User: The target is cysteine dioxygenase from Angustibacter: MTLIASRPTTDDGRRLLTTHELALVVRRVASEPRRWRPHVSRAADAHEVQLSGPVGVEVWLRNWLPAQQQSLHDDGALAAFAVVEGTLTEVRDDDVLGSWATVLQAPAVRVAERGLAYGLRNDHGRPAVTIHAYAPGLSSRLSADAAREGLSTTA
The starting binder is a 121-residue nanobody: DVQLQESGGGSVQAGGSLTLSCTASGLISSINNMGWYRQAPGKERELIATILSSGKTVYKDSVQGRFIITRDNTGDNTKSTVTLQMNRLKPEDTAVYYCNTALPDKVEDTWGQGTRVTVSS

The two are predicted to dock like this:
């Protein structure tokens, strides 16, 4: 077995990722349509699909029908995404600069550091598709948060 | 797996006040924000106020200074409640007000069923 050298680690020994590395994951997946195009859907209930990703990274495809939105929020984790089809409006909010919107078209790539507030909306009248990467993954964070609050997680 | 329930809507005269409440239940640790949108007749739904998990608040310009969003940090950890204190209400504030939240594993926000606010002149 070839040893993989890893400089930065988490408390449990996992490799620590940077926003740059997360953006590279997203760019790579986005550049390989065979990995995501079969999951593109116009169905009203087929919004997101988990894709294969590197260890420590959850990769998701998200389908955005017209008028769908994820309002301004902070993830609490590193996130990156690429627009691979269509157009979305990204909203960001900064304590000093206030709120602003940016129109994103394929192949735009964005990153969000821990605690950054952003939202996405499809106010452009056509379906859009994004590829997202999270480190640590969403399911890992949700399970830990639920345990801390005394709620059981469901399989 | 988050459900939202709004309350507090009703009718008031211009200059009056109302307090809207929204309680989230279910997997509340997944909530990244809680906020309020409104939709007036013939208009698109618009963001009014939101409070992020960090405690940061964001307001639509036309309500800033009149509306105050707060999160109840003193309740038990099985529910999360957000209130919208609406002061100096104007007839143009008449709308259906919707509580909403963004969840990290969902493309689309989760929405309440709405509560009507009517401000008469």
């Amino acid at each position: 077995m070839t040893l993989i050298a890893s400089r930065p680690t988490t408390d449990d020994g996992r490799r620590l990722l940077t926003t740059h590395e997360l953006a590279l994951v997203v760019r790579r997946v986005a550049s390989e349509p065979r990995r995501w195009r079969p999951h593109v859907s116009r169905a009203a209930d087929a919004h997101e699909v988990q894709l294969s990703g590197p260890v420590g990274v959850e990769v998701w495809l998200r389908n955005w029908l017209p008028a769908q939105q994820q309002s301004l929020h902070d993830d609490g984790a590193l996130a990156a995404f690429a627009v691979v089809e269509g157009t979305l409006t990204e909203v960001r909010d900064d304590d000093v600069l206030g709120s602003w919107a940016t129109v994103l078209q394929a192949p735009a790539v964005r990153v969000a550091e821990r605690g950054l507030a952003y939202g996405l909306r499809n106010d452009h009248g056509r379906p859009a598709v994004t590829i997202h990467a999270y480190a640590p993954g969403l399911s890992s964070r949700l399970s830990a948060d639920a345990a801390r609050e005394g709620l059981s997680t469901t399989a | 797996d988050v459900q939202l329930q709004e309350s507090g809507g009703g009718s008031v005269q211009a200059g009056g006040s109302l307090t809207l409440s929204c309680t989230a239940s279910g997997l509340i640790s997944s909530i990244n924000n809680m906020g309020w949108y409104r939709q007036a007749p013939g208009k698109e739904r618009e963001l009014i106020a939101t409070i992020l998990s960090s405690g940061k608040t964001v307001y639509k310009d036309s309500v800033q200074g009149r509306f105050i969003i707060t999160r109840d940090n003193t309740g038990d950890n099985t529910k999360s409640t957000v209130t919208l204190q609406m002061n100096r209400l104007k007839p143009e504030d008449t709308a259906v007000y919707y509580c909403n939240t963004a969840l990290p594993d969902k493309v689309e926000d989760t929405w309440g069923q709405g509560t009507r606010v009517t401000v008469s002149s």
Where do they meet?

Advisor: The binder's CDR3 runs along target residues Q68 to S71, where a strand turns into a loop, and reaches helical L142. CDR2 faces the target's acidic D74, D93 and D95, while CDR1 touches its H73, D145 and E149. Numbering is sequential along each chain and follows no antibody scheme. All structures and changes in binding here come from computation, not measurement.

User: Claim: the variant with I28K, A102L and E108N is predicted to bind better than the starting baseline. Agree or disagree?

Advisor: Disagree; it is predicted to bind worse, so the baseline stays. Binder L102 adds contact with target Q70, but N108 loses glutamate's hydrogen bond to target Q68, and K28 finds no lasting partner. Binder S29 also lets go of target E149. These losses may outweigh the gain, though no single edit can be blamed.

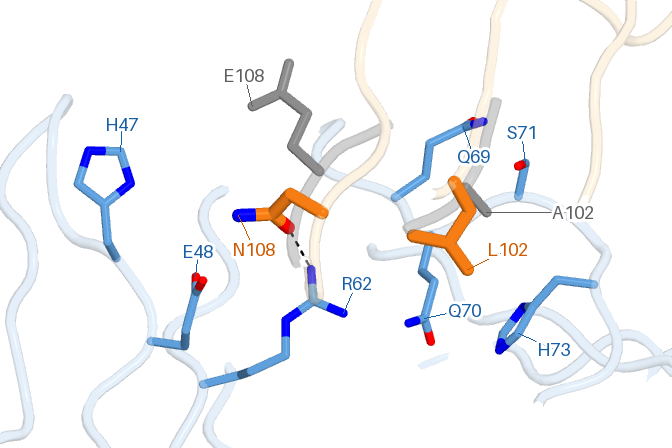
E108N and A102L near target Q69, Q70 and H73, with old side chains gray, new ones orange and target residues blue. In every panel, a dashed line is a polar contact in that particular model; some don't hold up in repeat predictions, and the text doesn't count them.

User: Does P104R make this a better binder in the predictions?

Advisor: Yes, predicted binding improves, and this becomes the baseline. In CDR3, proline rests against target L142 and its backbone hydrogen-bonds to target R62. Arginine keeps the L142 contact and forms a salt bridge with target D145, which plausibly outweighs having the target's positive R141 nearby. Binder L52 also gains contact with target H73 and D74.

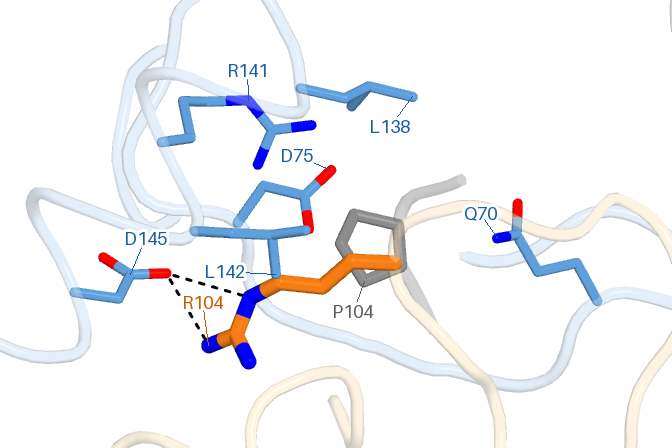
P104R beside target R141, L142 and D145.

User: Imagine a version that differs from the baseline only by R104K. How would its predicted affinity compare?

Advisor: Predicted affinity is roughly unchanged, so R104 stays. Lysine preserves both the contact with target L142 and the salt bridge to D145, suggesting that either long, positive side chain serves.

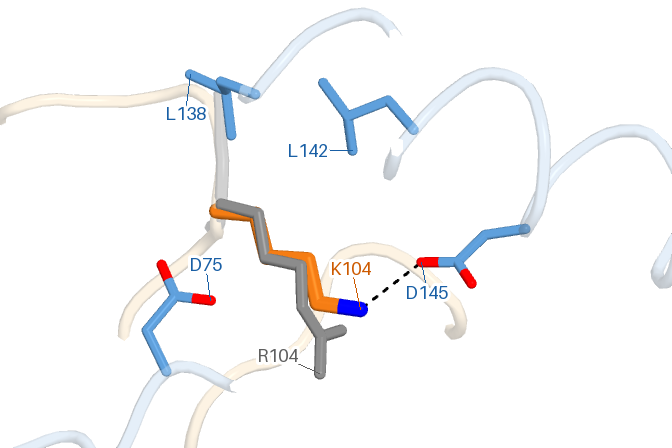
R104K with target L138, L142 and D145.

User: Is the variant with L103K, R104M and D109F expected to bind more tightly than the baseline?

Advisor: No, it is expected to bind far less tightly and is dropped. The edits remove the charge that pairs with target D145 and the aspartate that hydrogen-bonds to target Q69 and S71. They also replace L103, whose backbone bonds to target Q70. No reliable bound arrangement emerges, so the new contacts and each edit's share are unknown.

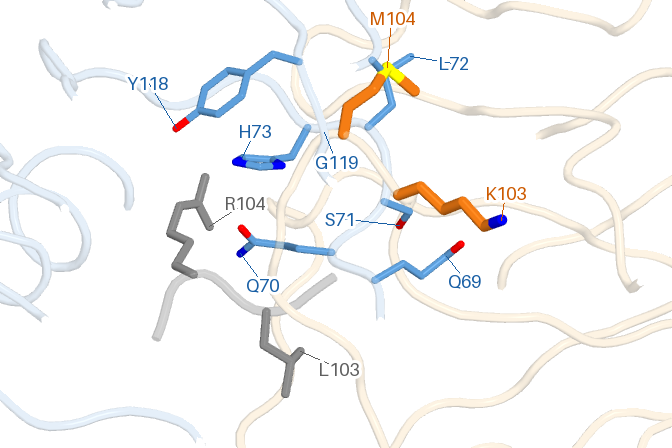
R104M and L103K laid onto the earlier design's pose, near target Q70, S71 and H73.

User: Determine whether predicted binding rises after S29Y, L52F and L103I.

Advisor: No, predicted binding falls steeply, and the baseline stands. Beforehand, binder S29 grazes target L142, L52 lies against target H73 and D74, and the L103 backbone bonds to target Q70. The added rings or isoleucine's branching might fit poorly, but the variant cannot be placed with enough certainty to tell.

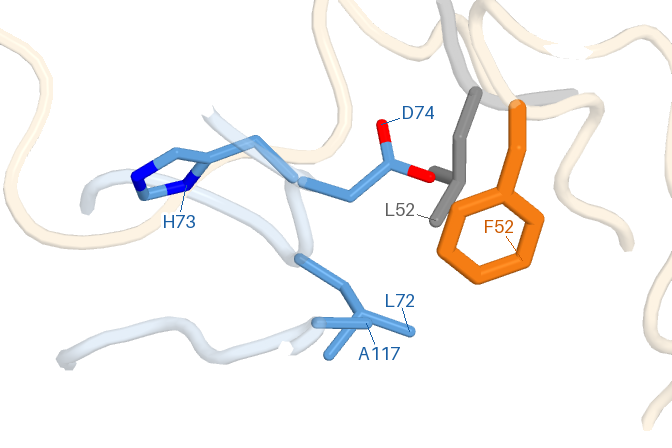
L52F overlaid on the earlier design's pose, beside target H73, D74 and A117.

User: Claim: the D109W variant is a better binder than the baseline in the predictions. Agree or disagree?

Advisor: Disagree; it is predicted to bind far worse, so D109 stays. This CDR3 aspartate pairs backbone to backbone with target Q69 and hydrogen-bonds to both Q69 and S71. Tryptophan yields no trustworthy complex. Its large ring probably cannot stand in for a compact carboxylate in that polar network.

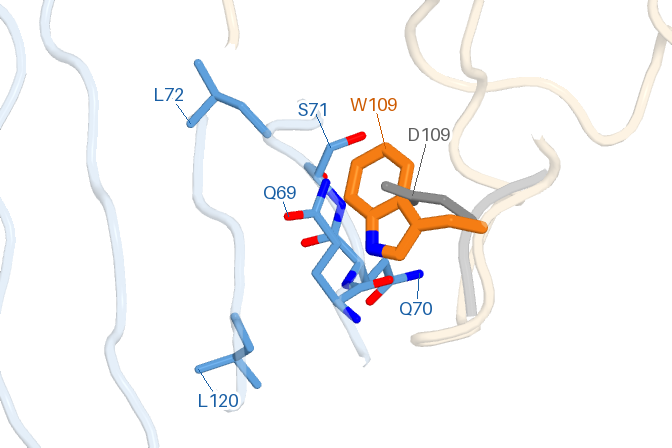
D109W laid onto the earlier design's pose, against target Q69, Q70 and S71.

User: Do N33S, S54N and D105Y together make a better predicted binder?

Advisor: Yes, modelled binding improves, and all three enter the baseline. In CDR1, S33 gives up asparagine's hydrogen bond to target S71, keeps the bond to the target's L72 backbone and touches its H73. In CDR2, N54 rests on target D74 where serine makes a hydrogen bond. In CDR3, Y105 leans on target L142, whereas aspartate only skims target E48 and L138. Added packing may explain the gain, but the credit cannot be divided.

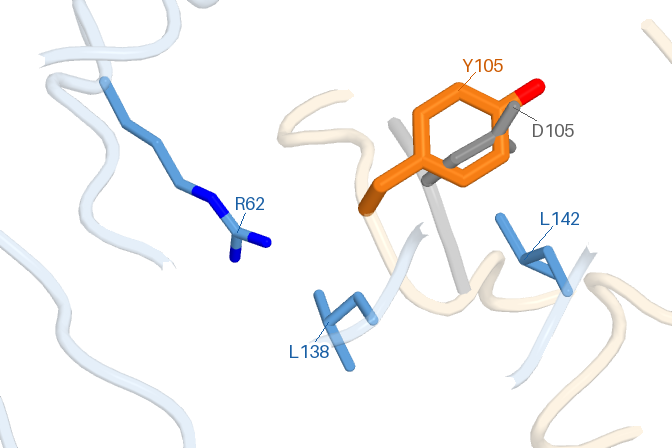
D105Y near target R62, L138 and L142.

User: Imagine the baseline with only S29F changed. How would its computed affinity compare?

Advisor: Computed affinity is much lower, so S29 is kept. Serine sits against target D145, while phenylalanine holds no stable contact. Hydrogen bonds from binder S33 to target L72 and from binder Y37 to target Q69 also disappear. Despite some new CDR3 contacts, the ring seems to unsettle the nanobody's seating, consistent with the variant containing S29Y.

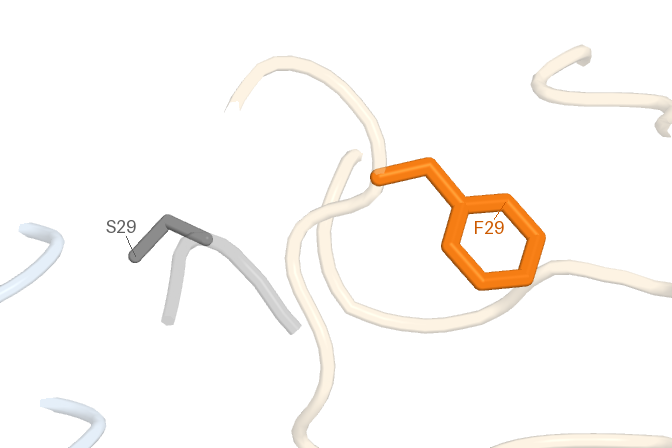
S29F, with the old binder laid onto the new pose and no target residue close enough to draw.

User: Is the V107S variant predicted to bind more tightly than the baseline?

Advisor: Yes, far more tightly by prediction, making it the new baseline. Valine lies against target R62, W64 and Q68, with backbone bonds to target E48 and Q70. Serine still touches W64, hydrogen-bonds to the target's N63 backbone and pairs its own backbone with target Q69 instead. Binder Y105 gains a hydrogen bond to target E58 and contact with Y134, and binder K106 gains a salt bridge to target E48, although binder R104 and E108 lose hydrogen bonds. A small polar residue apparently lets CDR3 settle differently against the target's strands.

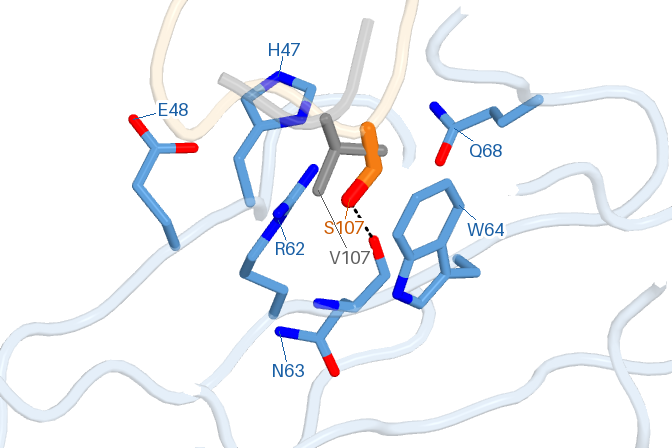
V107S among target R62, N63, W64 and Q68.

User: Determine whether modelled binding rises after L27N, N32R and S107Y.

Advisor: No, modelled binding falls sharply, and none is kept. Binder R32 gains a salt bridge to target D74, and N27 merely brushes target L142. Y107 lies on target E48 and R62 without serine's bonds to N63 and Q69, and binder K106 loses its salt bridge. Tyrosine's bulk is a plausible cause, but this variant does not isolate it.

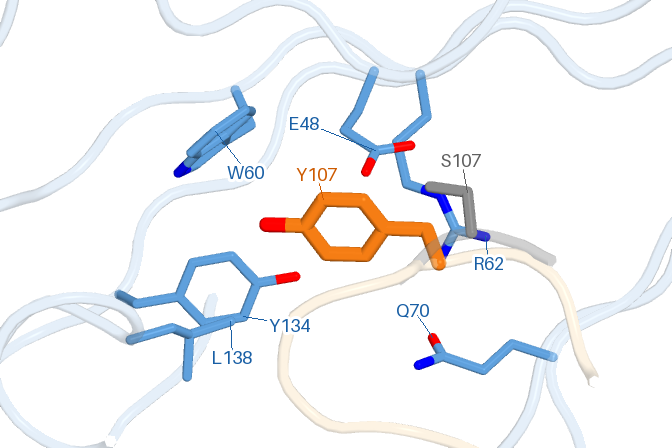
S107Y near target E48, W60 and R62, with the old binder laid onto the new pose.

User: Claim: S107Q alone gives a better predicted binder than the baseline. Agree or disagree?

Advisor: Disagree; predicted binding is far worse, and S107 remains. Glutamine hydrogen-bonds to the target backbone at A46 and N63, but the backbone pairing with target Q69 is gone. Binder N54, K56 and R104 also lose contact with target D74, A117 and L138, respectively. The longer side chain seems to find local partners at the expense of the wider fit.

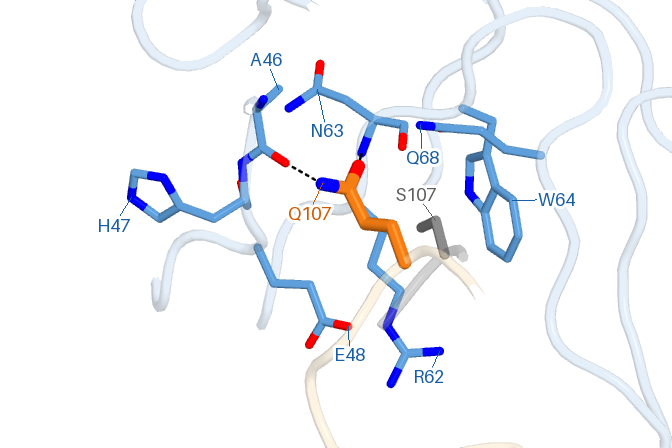
S107Q beside target A46, H47, E48 and N63.

User: Does S107R make this a better binder, as computed?

Advisor: No, it is computed to be a much worse one, so the baseline holds. Arginine hydrogen-bonds to target A46, N63 and Q68, yet its backbone pairs with target Q70, as valine's does, rather than Q69. Binder K106 loses its salt bridge to target E48. Size again appears to matter more here than making extra contacts.

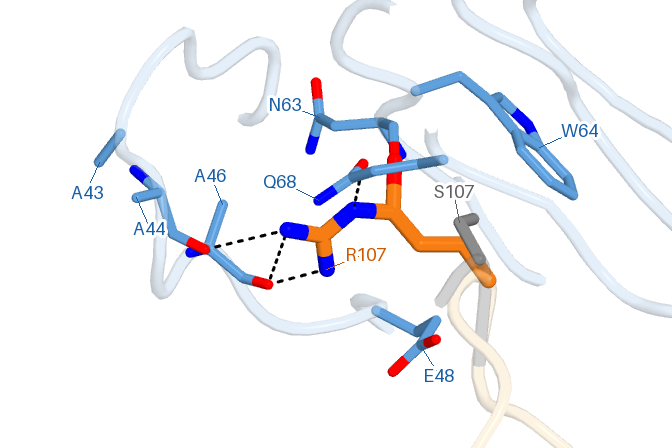
S107R with target A46, N63, W64 and Q68.

User: Imagine R104K as the only edit to the present baseline. How would the expected affinity compare?

Advisor: Expected affinity is comparable, and R104 is retained. In this baseline arginine rests on target L138 and L142, without the earlier salt bridge to D145. Lysine only grazes those leucines and target Q70, which suggests that this packing contributes little.

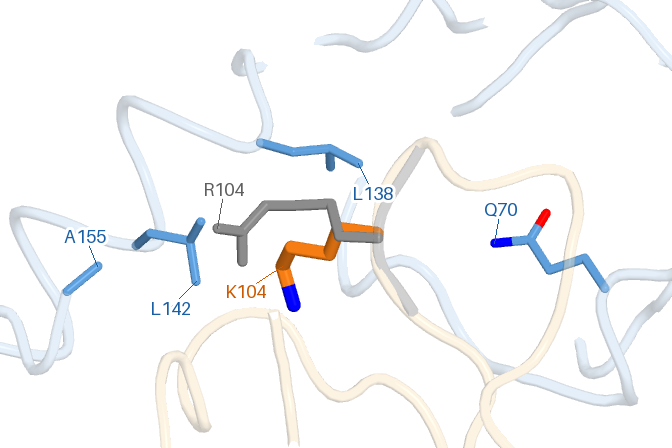
R104K near target Q70, L138 and L142.

User: Is the variant with N54R, V58S and D109L predicted to bind more tightly than the baseline?

Advisor: No, it is predicted to bind far less tightly and is set aside. In the baseline, binder N54 touches target D74, V58 lies on target L72 and D93, and D109 bonds to target Q69 and S71. The variant has no dependable placement. Losing the aspartate would fit the D109W result, though the CDR2 edits may also contribute.

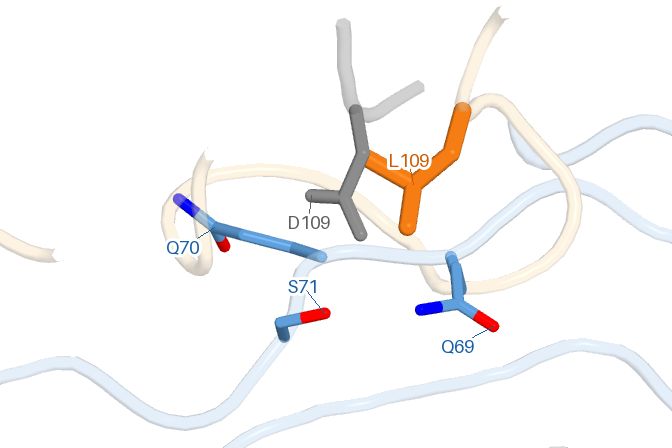
D109L overlaid on the earlier design's pose, beside target Q69, Q70 and S71.

User: Determine whether predicted binding rises after K56R.

Advisor: No, predicted binding stays about level, so K56 stays. Both side chains form salt bridges from CDR2 to target D93 and D95 and hydrogen-bond to the D93 backbone. Arginine trades contact with target A117 for contact along target D93 to D95. The shared positive charge is probably what this acidic loop needs.

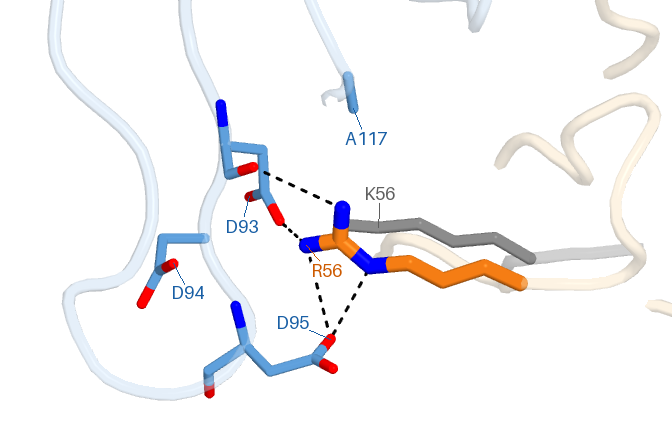
K56R with target D93, D94, D95 and A117.

User: Which design comes out best overall?

Advisor: The one carrying N33S, S54N, P104R, D105Y and V107S is predicted to bind far better than the start, with a confidently modelled interface. Its sequence is: DVQLQESGGGSVQAGGSLTLSCTASGLISSINSMGWYRQAPGKERELIATILSNGKTVYKDSVQGRFIITRDNTGDNTKSTVTLQMNRLKPEDTAVYYCNTALRYKSEDTWGQGTRVTVSS

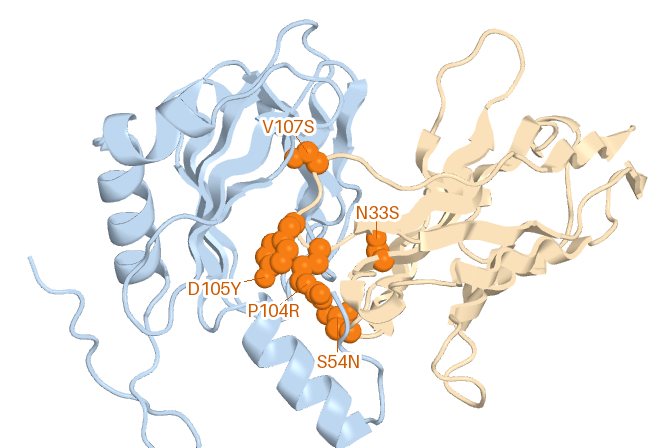
The whole final complex, with the target pale blue, the binder pale orange and side chains that differ from the start as orange spheres.

User: What does this target want from a binder?

Advisor: The predictions favor a CDR3 fitted closely along target Q69 to S71, with aspartate at binder position 109 and a small serine at 107. That arrangement has binder Y105 reaching target E58 and Y134, and K106 pairing with target E48, though neither residue is tested alone. Arginine and lysine serve about equally at binder position 104, beside the target's helix, and at 56, facing its acidic loop.

They disfavor longer side chains at binder position 107, even ones that add hydrogen bonds, as well as bulky hydrophobic replacements for D109 and aromatic rings at binder position 29.